The surface that this nanobody covered on its target, a bacterial GTP pyrophosphokinase, was a highly charged patch of loops and helices, dotted with a few tyrosines and leucines. Everything said here about structures and binding comes from computational prediction, with nothing measured.

Target sequence: MLEQAITIAVNAHQGQKDKNGMPYILHPLRIMFQGKNLDEKIVGVLHDTLEDTNITAEYLRSNGFPEHIIEAIIIVSRLETETYEEFILKTKQNTLAKQIKIYDLTDNLDVKRLTFVSTTDAERMNKYLKALQVLQTD

Starting binder sequence: QVQLVESGGGLVRTGGSLRLSCAASGSNLSDYDFKWYRQAPGLQREWIATINILRETKYASSVEGRFTGSRENEETVYLYLNNLEPEDTAVYYCEVSRGFGDPAYWGQGTQVTVSS

Residues are numbered sequentially along each chain, without an antibody numbering scheme. The binder's CDR3 loop lay across target residues Q16 to N20, Y24, E51, D52, N108, R113 and L114. CDR1 reached the target's R78, E80 and T120, while CDR2 gathered around T120. Every edit was to the binder, and each candidate was built on the working design, the best one so far.

## Candidate 1: S97->G and D102->N

With these CDR3 edits, the binder was predicted to bind far more loosely. S97 had grazed target K19, and D102 had made a backbone hydrogen bond to target Y24 while sitting near the acidic E51 and D52. Asparagine removes that charge conflict, but glycine may have left the loop too flexible. No reliable binding geometry emerged to separate the effects.

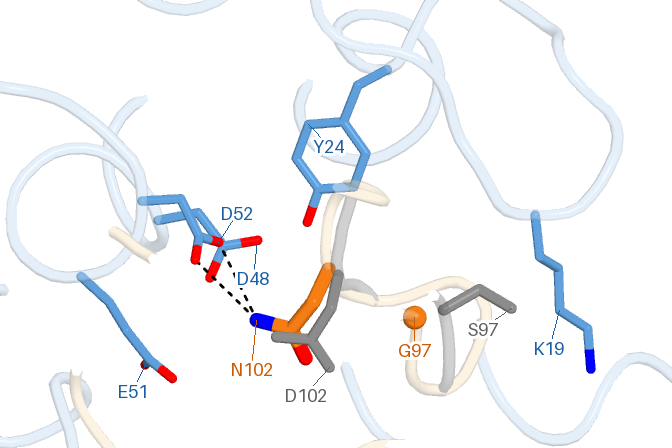
D102->N and S97->G near target K19, Y24, E51 and D52, with old side chains gray, new ones orange and target residues blue. These views use one predicted model apiece and draw its polar contacts as dashes; the description keeps to bonds found in a majority of the models.

## Candidate 2: R98->W and F100->Y

These edits altered CDR3, and the modelled grip loosened greatly, leaving no trustworthy placement. R98 had formed a salt bridge with target E51, which tryptophan cannot do. F100 had nestled among target D18, K19, N20, R113 and L114, where an added hydroxyl might have lacked room or a partner.

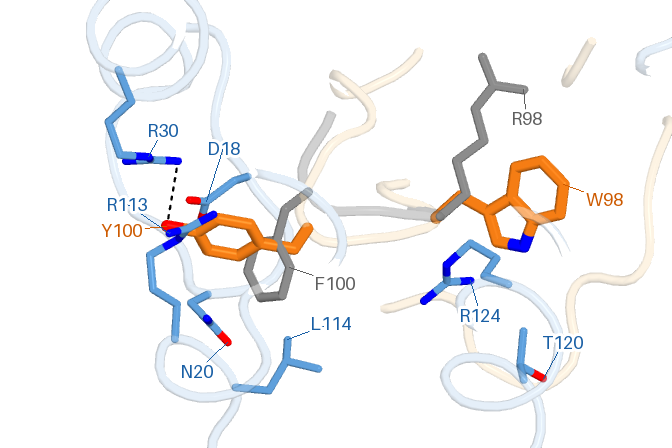
F100->Y and R98->W with target D18, N20, R113, L114 and R124.

## Candidate 3: R98->V and G101->D

For this pair, predicted affinity was far below the working design's, and the complex was uncertain. Valine also gave up the bridge to target E51. G101 had hydrogen-bonded through its backbone to target Y24 and N108, and a side chain there could have crowded that close approach.

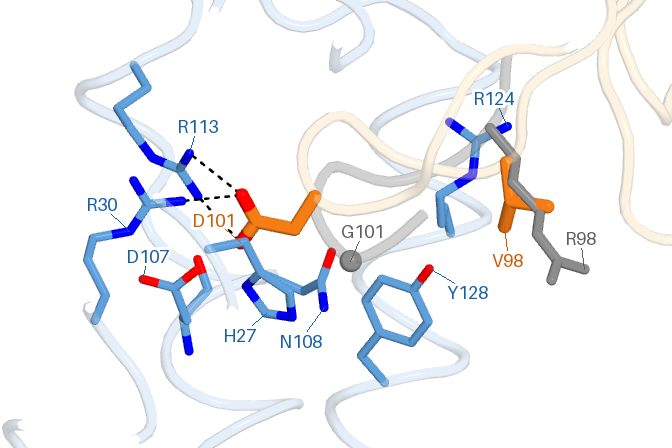
G101->D and R98->V with target H27, N108, R113, R124 and Y128.

## Candidate 4: F100->L and D102->S

These edits are worth a look because they improved predicted binding. Leucine kept the contacts with target K19, R113 and L114, letting go of D18 and N20. Serine preserved the backbone bond to target Y24 without putting a negative charge beside E51 and D52, a plausible source of the gain.

Elsewhere, binder N28 and D31 gained backbone bonds to target E80 and R124 respectively, while R98 lost its backbone bond to K19. Both edits entered the working design.

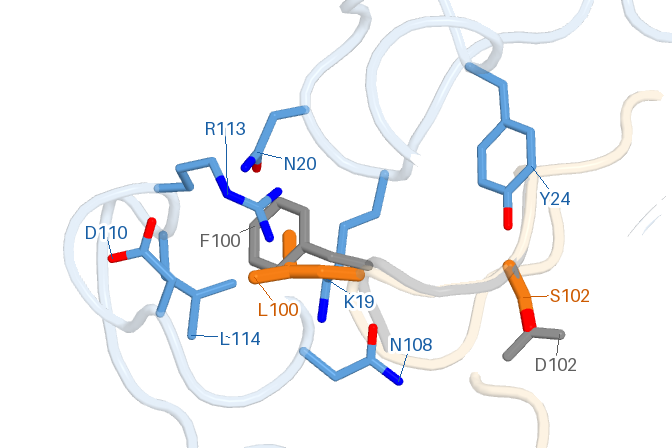
F100->L and D102->S with target K19, N20, Y24, R113 and L114.

## Candidate 5: G101->F and Y105->D

Once these edits were made, the binder was expected to hold on far more weakly and could not be placed with confidence. A bulky ring replaced the glycine that had approached target Y24 and N108. Y105 had hydrogen-bonded to target D52, which an aspartate would tend to repel.

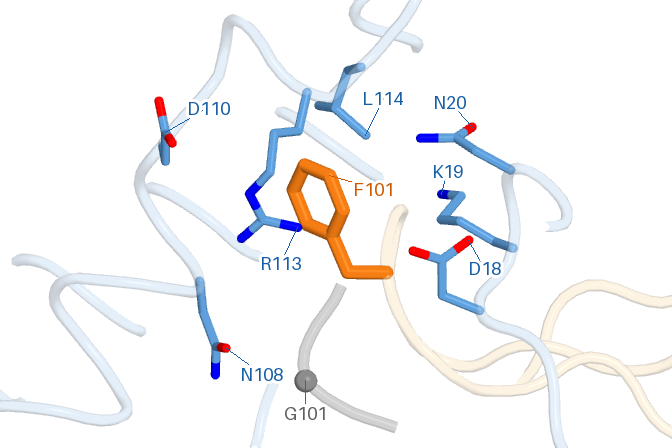
G101->F, laid onto the earlier design's pose, with target K19, N108, R113 and L114.

## Candidate 6: D31->I and S97->Q

Changing CDR1 and CDR3 this way sharply loosened the predicted grip, and no dependable complex formed. Isoleucine could not replace D31's salt bridge with target R78. Glutamine may also have been too long for the spot where S97 had rested against target K19.

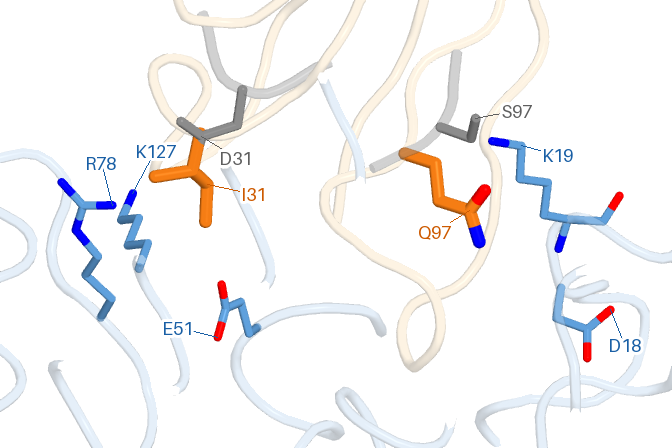
D31->I and S97->Q with target K19, E51, R78 and K127.

## Candidate 7: L100->E and P103->V

This variant's computed affinity was much lower, with its position on the target unresolved. L100 had lain against target K19, R113 and L114. Despite those positive neighbours, the site may favor a greasy group touching their carbon chains over a charge. Valine also removed the rigid proline ring that had fitted against target Q16, Y24 and D52.

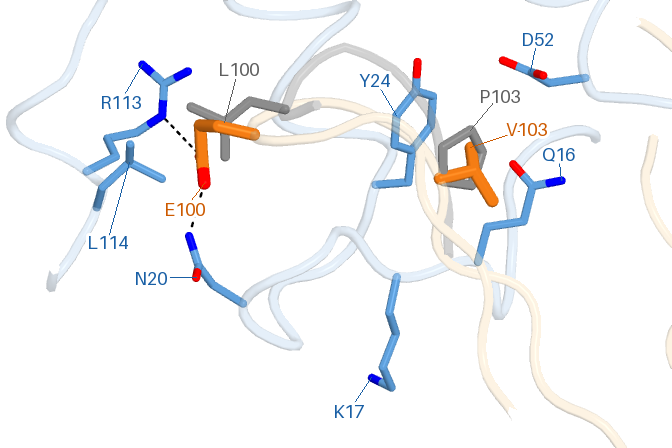
L100->E and P103->V with target Q16, Y24, D52, R113 and L114.

## Candidate 8: L54->I and G99->P

This pair badly impaired predicted binding and yielded no convincing arrangement. L54, in CDR2, had leaned on target T120 and E123, while G99 had only brushed K19, R124 and Y128. Isoleucine is a modest change, so the likelier cause was proline restricting a CDR3 backbone that glycine had let bend freely.

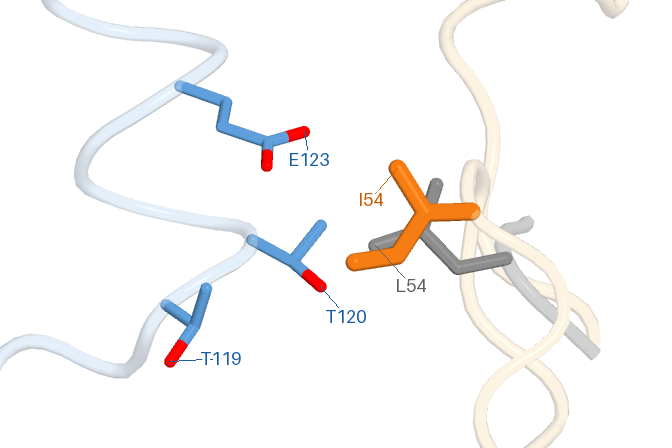
L54->I with target T119, T120 and E123.

## Candidate 9: I53->E and G101->E

With these glutamates in place, the binder was modelled as binding more loosely. E53 traded isoleucine's contact with target T120 for a salt bridge to R124. E101 kept the backbone bond to target Y24 and added a hydrogen bond to Y128, but lost N108.

Binder N52 gained a hydrogen bond to target T120, while D33 lost its own. Binder Q1 and L54 also shed contacts, and R98 came near the like-charged target R78. The new polar bonds apparently did not pay for the rearrangement.

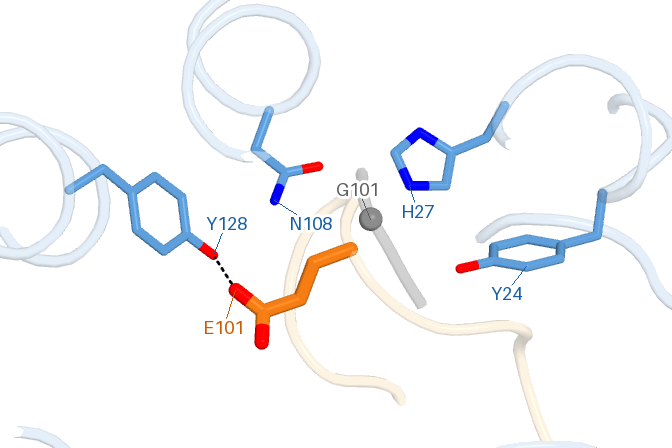
G101->E with target Y24, H27, N108 and Y128.

## Candidate 10: N28->P and S102->T

These substitutions left the modelled grip far looser. Proline, which has no backbone NH, rested against target R78 and E80 but lost N28's backbone bond to E80. Threonine only skimmed target D18 and Y24, without serine's backbone bond. Binder D31 gained a bridge to target K127, and R98 a backbone bond to R124, although R98 also neared the positive R78.

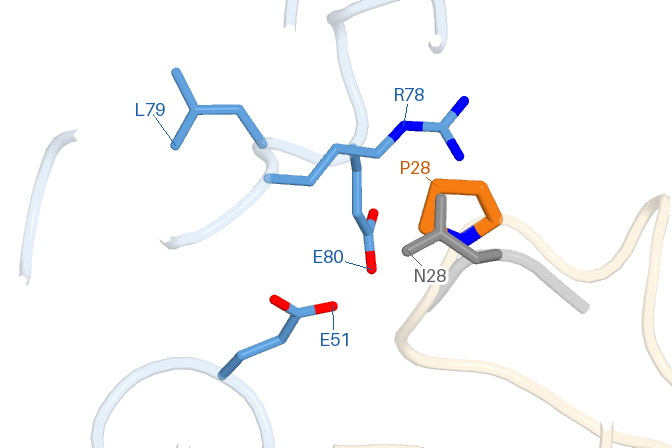
N28->P with target E51, R78, L79 and E80.

## Candidate 11: L100->R and Y105->G

Against the working design, this variant had far lower predicted affinity and no settled binding mode. Arginine brought a positive charge to where leucine had touched the target's positive K19 and R113. Glycine removed the tyrosine that had bonded to target D52. Either edit could account for the drop.

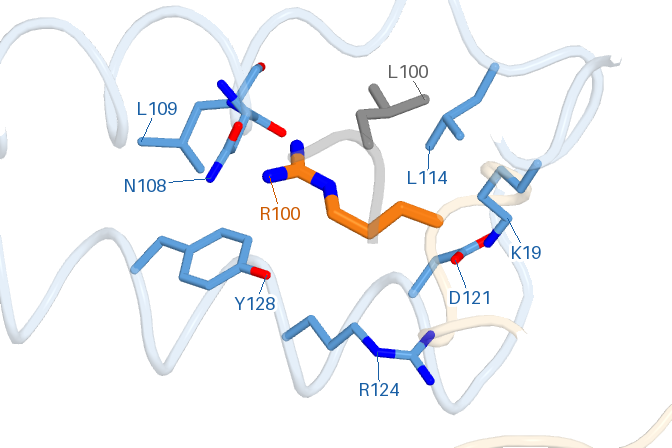
L100->R, laid onto the earlier design's pose, with target K19, N108, L114 and R124.

## Candidate 12: I53->F and S97->D

This pair strengthened predicted binding. Where isoleucine had met only target T120, phenylalanine spread across T120, E123 and R124, probably suiting the broad face of that helix. D97 stayed against target K19, now with a complementary charge.

Binder D31 gained a salt bridge to target K127, while N28, G101 and S102 lost their backbone bonds to target E80, N108 and Y24 respectively. Both edits were carried forward.

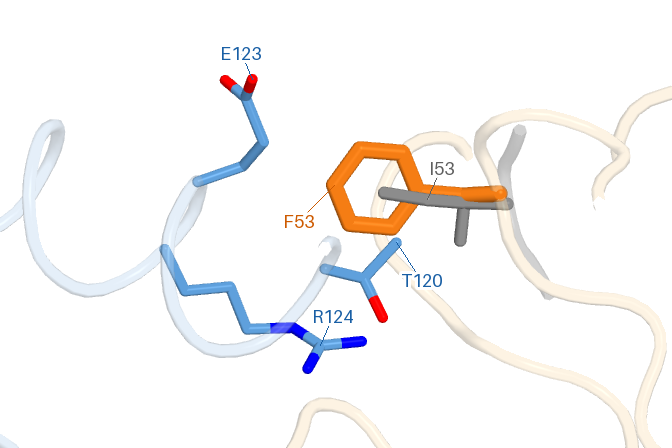
I53->F with target T120, E123 and R124.

## Candidate 13: D31->A and L100->H

After these edits, the binder was expected to bind much more loosely. Alanine retained the backbone bond to target R124 but lost the bridge to K127. Leucine had by now been touching target N108, R113 and L114, whereas the more polar histidine held only L114. Both losses plausibly contributed.

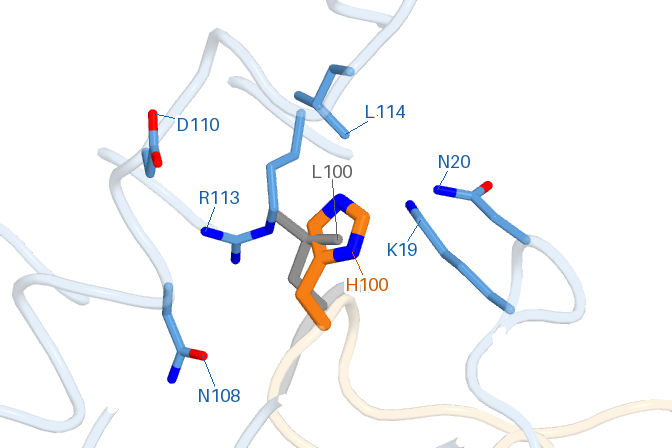
L100->H with target K19, N108, R113 and L114.

## Candidate 14: D33->E and E95->L

The binder took these edits with a large loss of predicted grip. D33 had hydrogen-bonded to target T120 and formed a salt bridge with R124. Glutamate made only glancing contact, suggesting that length mattered as well as charge. E95 had grazed target K19, and leucine found no lasting partner. New links from binder D97 to target K19 and from R98 to R124 did not compensate.

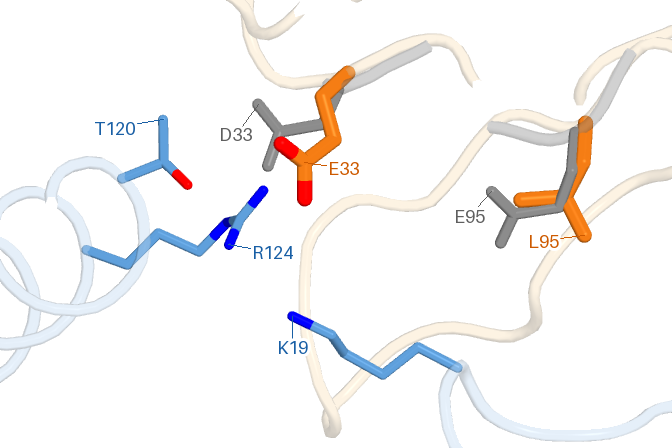
D33->E and E95->L with target K19, T120 and R124.

## Candidate 15: S27->E and L100->F

For this variant, computed affinity was about the same. S27 had touched target E80, whereas glutamate sat near the like-charged target D52. The restored phenylalanine again reached target D18, K19 and N20 alongside R113 and L114.

Binder D97 bridged to target K19, R98 bonded to R124 and E56 touched T119, but Q1 lost its backbone bond to target E51 and Y105 its bond to D52. Gains and losses may have cancelled, and the working design stayed unchanged.

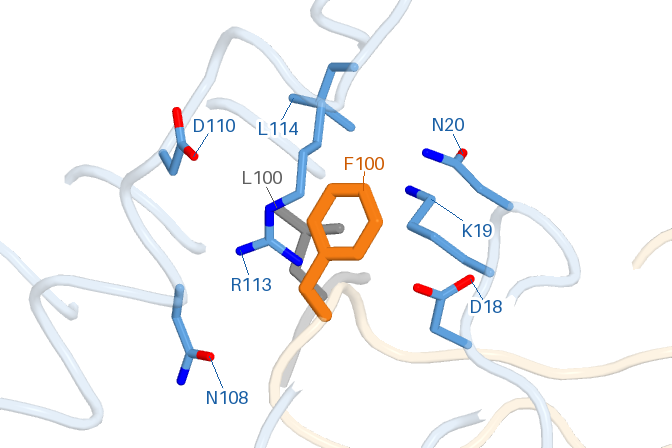
L100->F with target D18, K19, N20, R113 and L114.

## Candidate 16: F53->L and E95->R

These edits impaired modelled binding. Leucine retreated to target T120, giving up the ring's contact with E123 and R124. R95 hydrogen-bonded to the backbone of target K19, though it brought a positive charge toward that lysine. Binder G101 and S102 recovered their backbone bonds to target N108 and Y24, but D31 lost its bridge to K127.

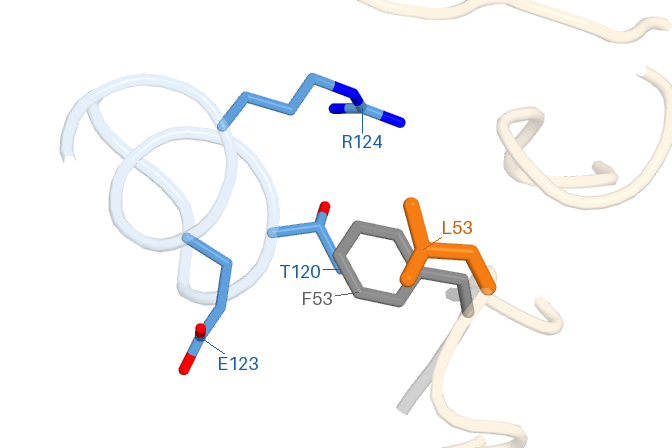
F53->L with target T120, E123 and R124.

## Candidate 17: S27->Q and N52->D

Once these edits were adopted, the binder was predicted to bind more tightly. S27 had simply touched target E80. Glutamine hydrogen-bonded to target D52 and the backbone of E51, and its own backbone bonded to E80. Unlike glutamate, its neutral amide can donate hydrogen bonds to this acidic patch.

In CDR2, the binder's new D52 added a hydrogen bond to target T120, which N52 had only rested against. Both edits joined the working design.

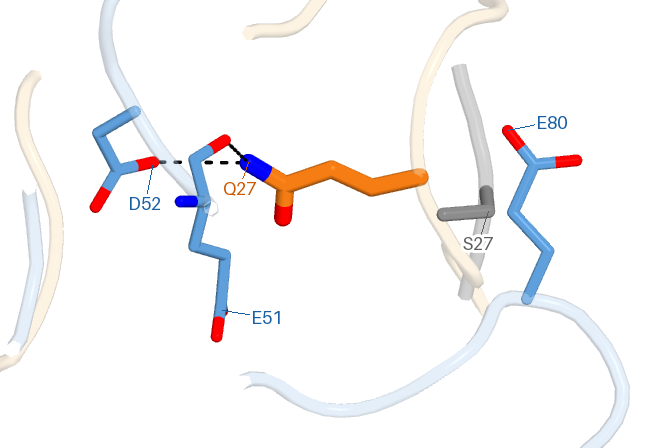
S27->Q with target E51, D52 and E80.

## Candidate 18: D31->W and S102->Y

These aromatic substitutions made the predicted grip far weaker, with no credible placement on the target. D31 had formed salt bridges with target R78 and K127, which tryptophan could not maintain. S102 had lightly touched target D18 and Y24, where tyrosine may have been too large.

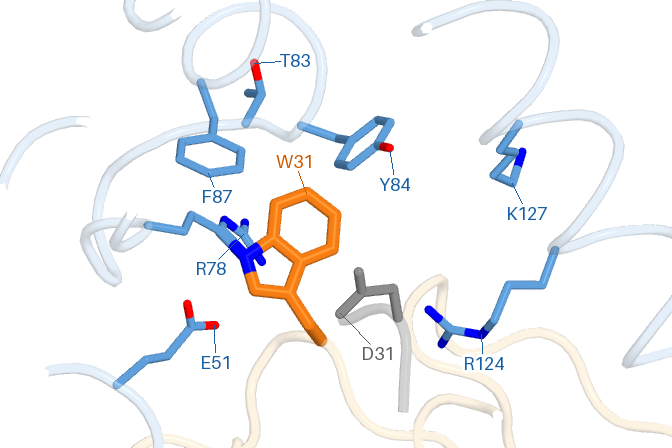
D31->W with target R78, Y84, R124 and K127.

## What this target wanted

The best design was candidate 17, which carried S27->Q, N52->D, I53->F, S97->D, F100->L and D102->S. Its interface was modelled with confidence, and its predicted binding was far better than the starting binder's.

Final binder sequence: QVQLVESGGGLVRTGGSLRLSCAASGQNLSDYDFKWYRQAPGLQREWIATIDFLRETKYASSVEGRFTGSRENEETVYLYLNNLEPEDTAVYYCEVDRGLGSPAYWGQGTQVTVSS

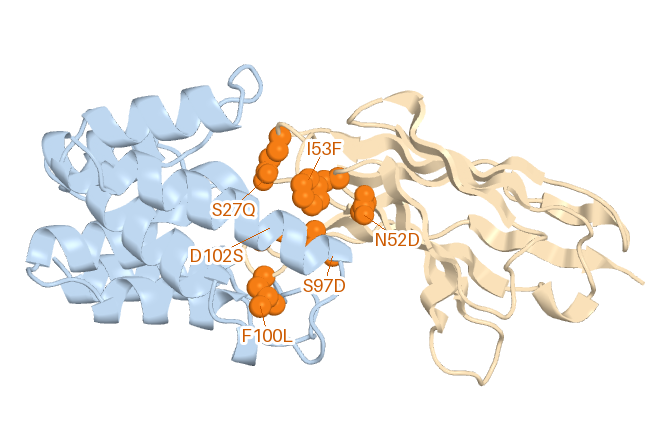
The final complex, with the target pale blue, the binder pale orange and side chains that differ from the start as orange spheres.

Because edits came in pairs, preferences at single positions remain inferences. In CDR1, the predictions favored short acids: D31 facing target R78 and K127, and D33 facing R124. A neutral hydrogen-bond donor at binder position 27 suited the target's E51 and D52. In CDR2, they favored an aromatic ring at 53 across target T120, E123 and R124, with aspartate at 52 bonding to T120.

In CDR3, they favored aspartate at 97 beside target K19, arginine at 98 for E51, and leucine or phenylalanine at 100 against R113 and L114. Glycine at 101 and a small, neutral serine at 102 suited the space by target Y24. P103 lay against that tyrosine, and Y105 bonded to target D52.

The predictions argued against removing the CDR1 acids or R98, putting polar or charged groups at 100, enlarging 101 or 102, and introducing proline at 28 or 99.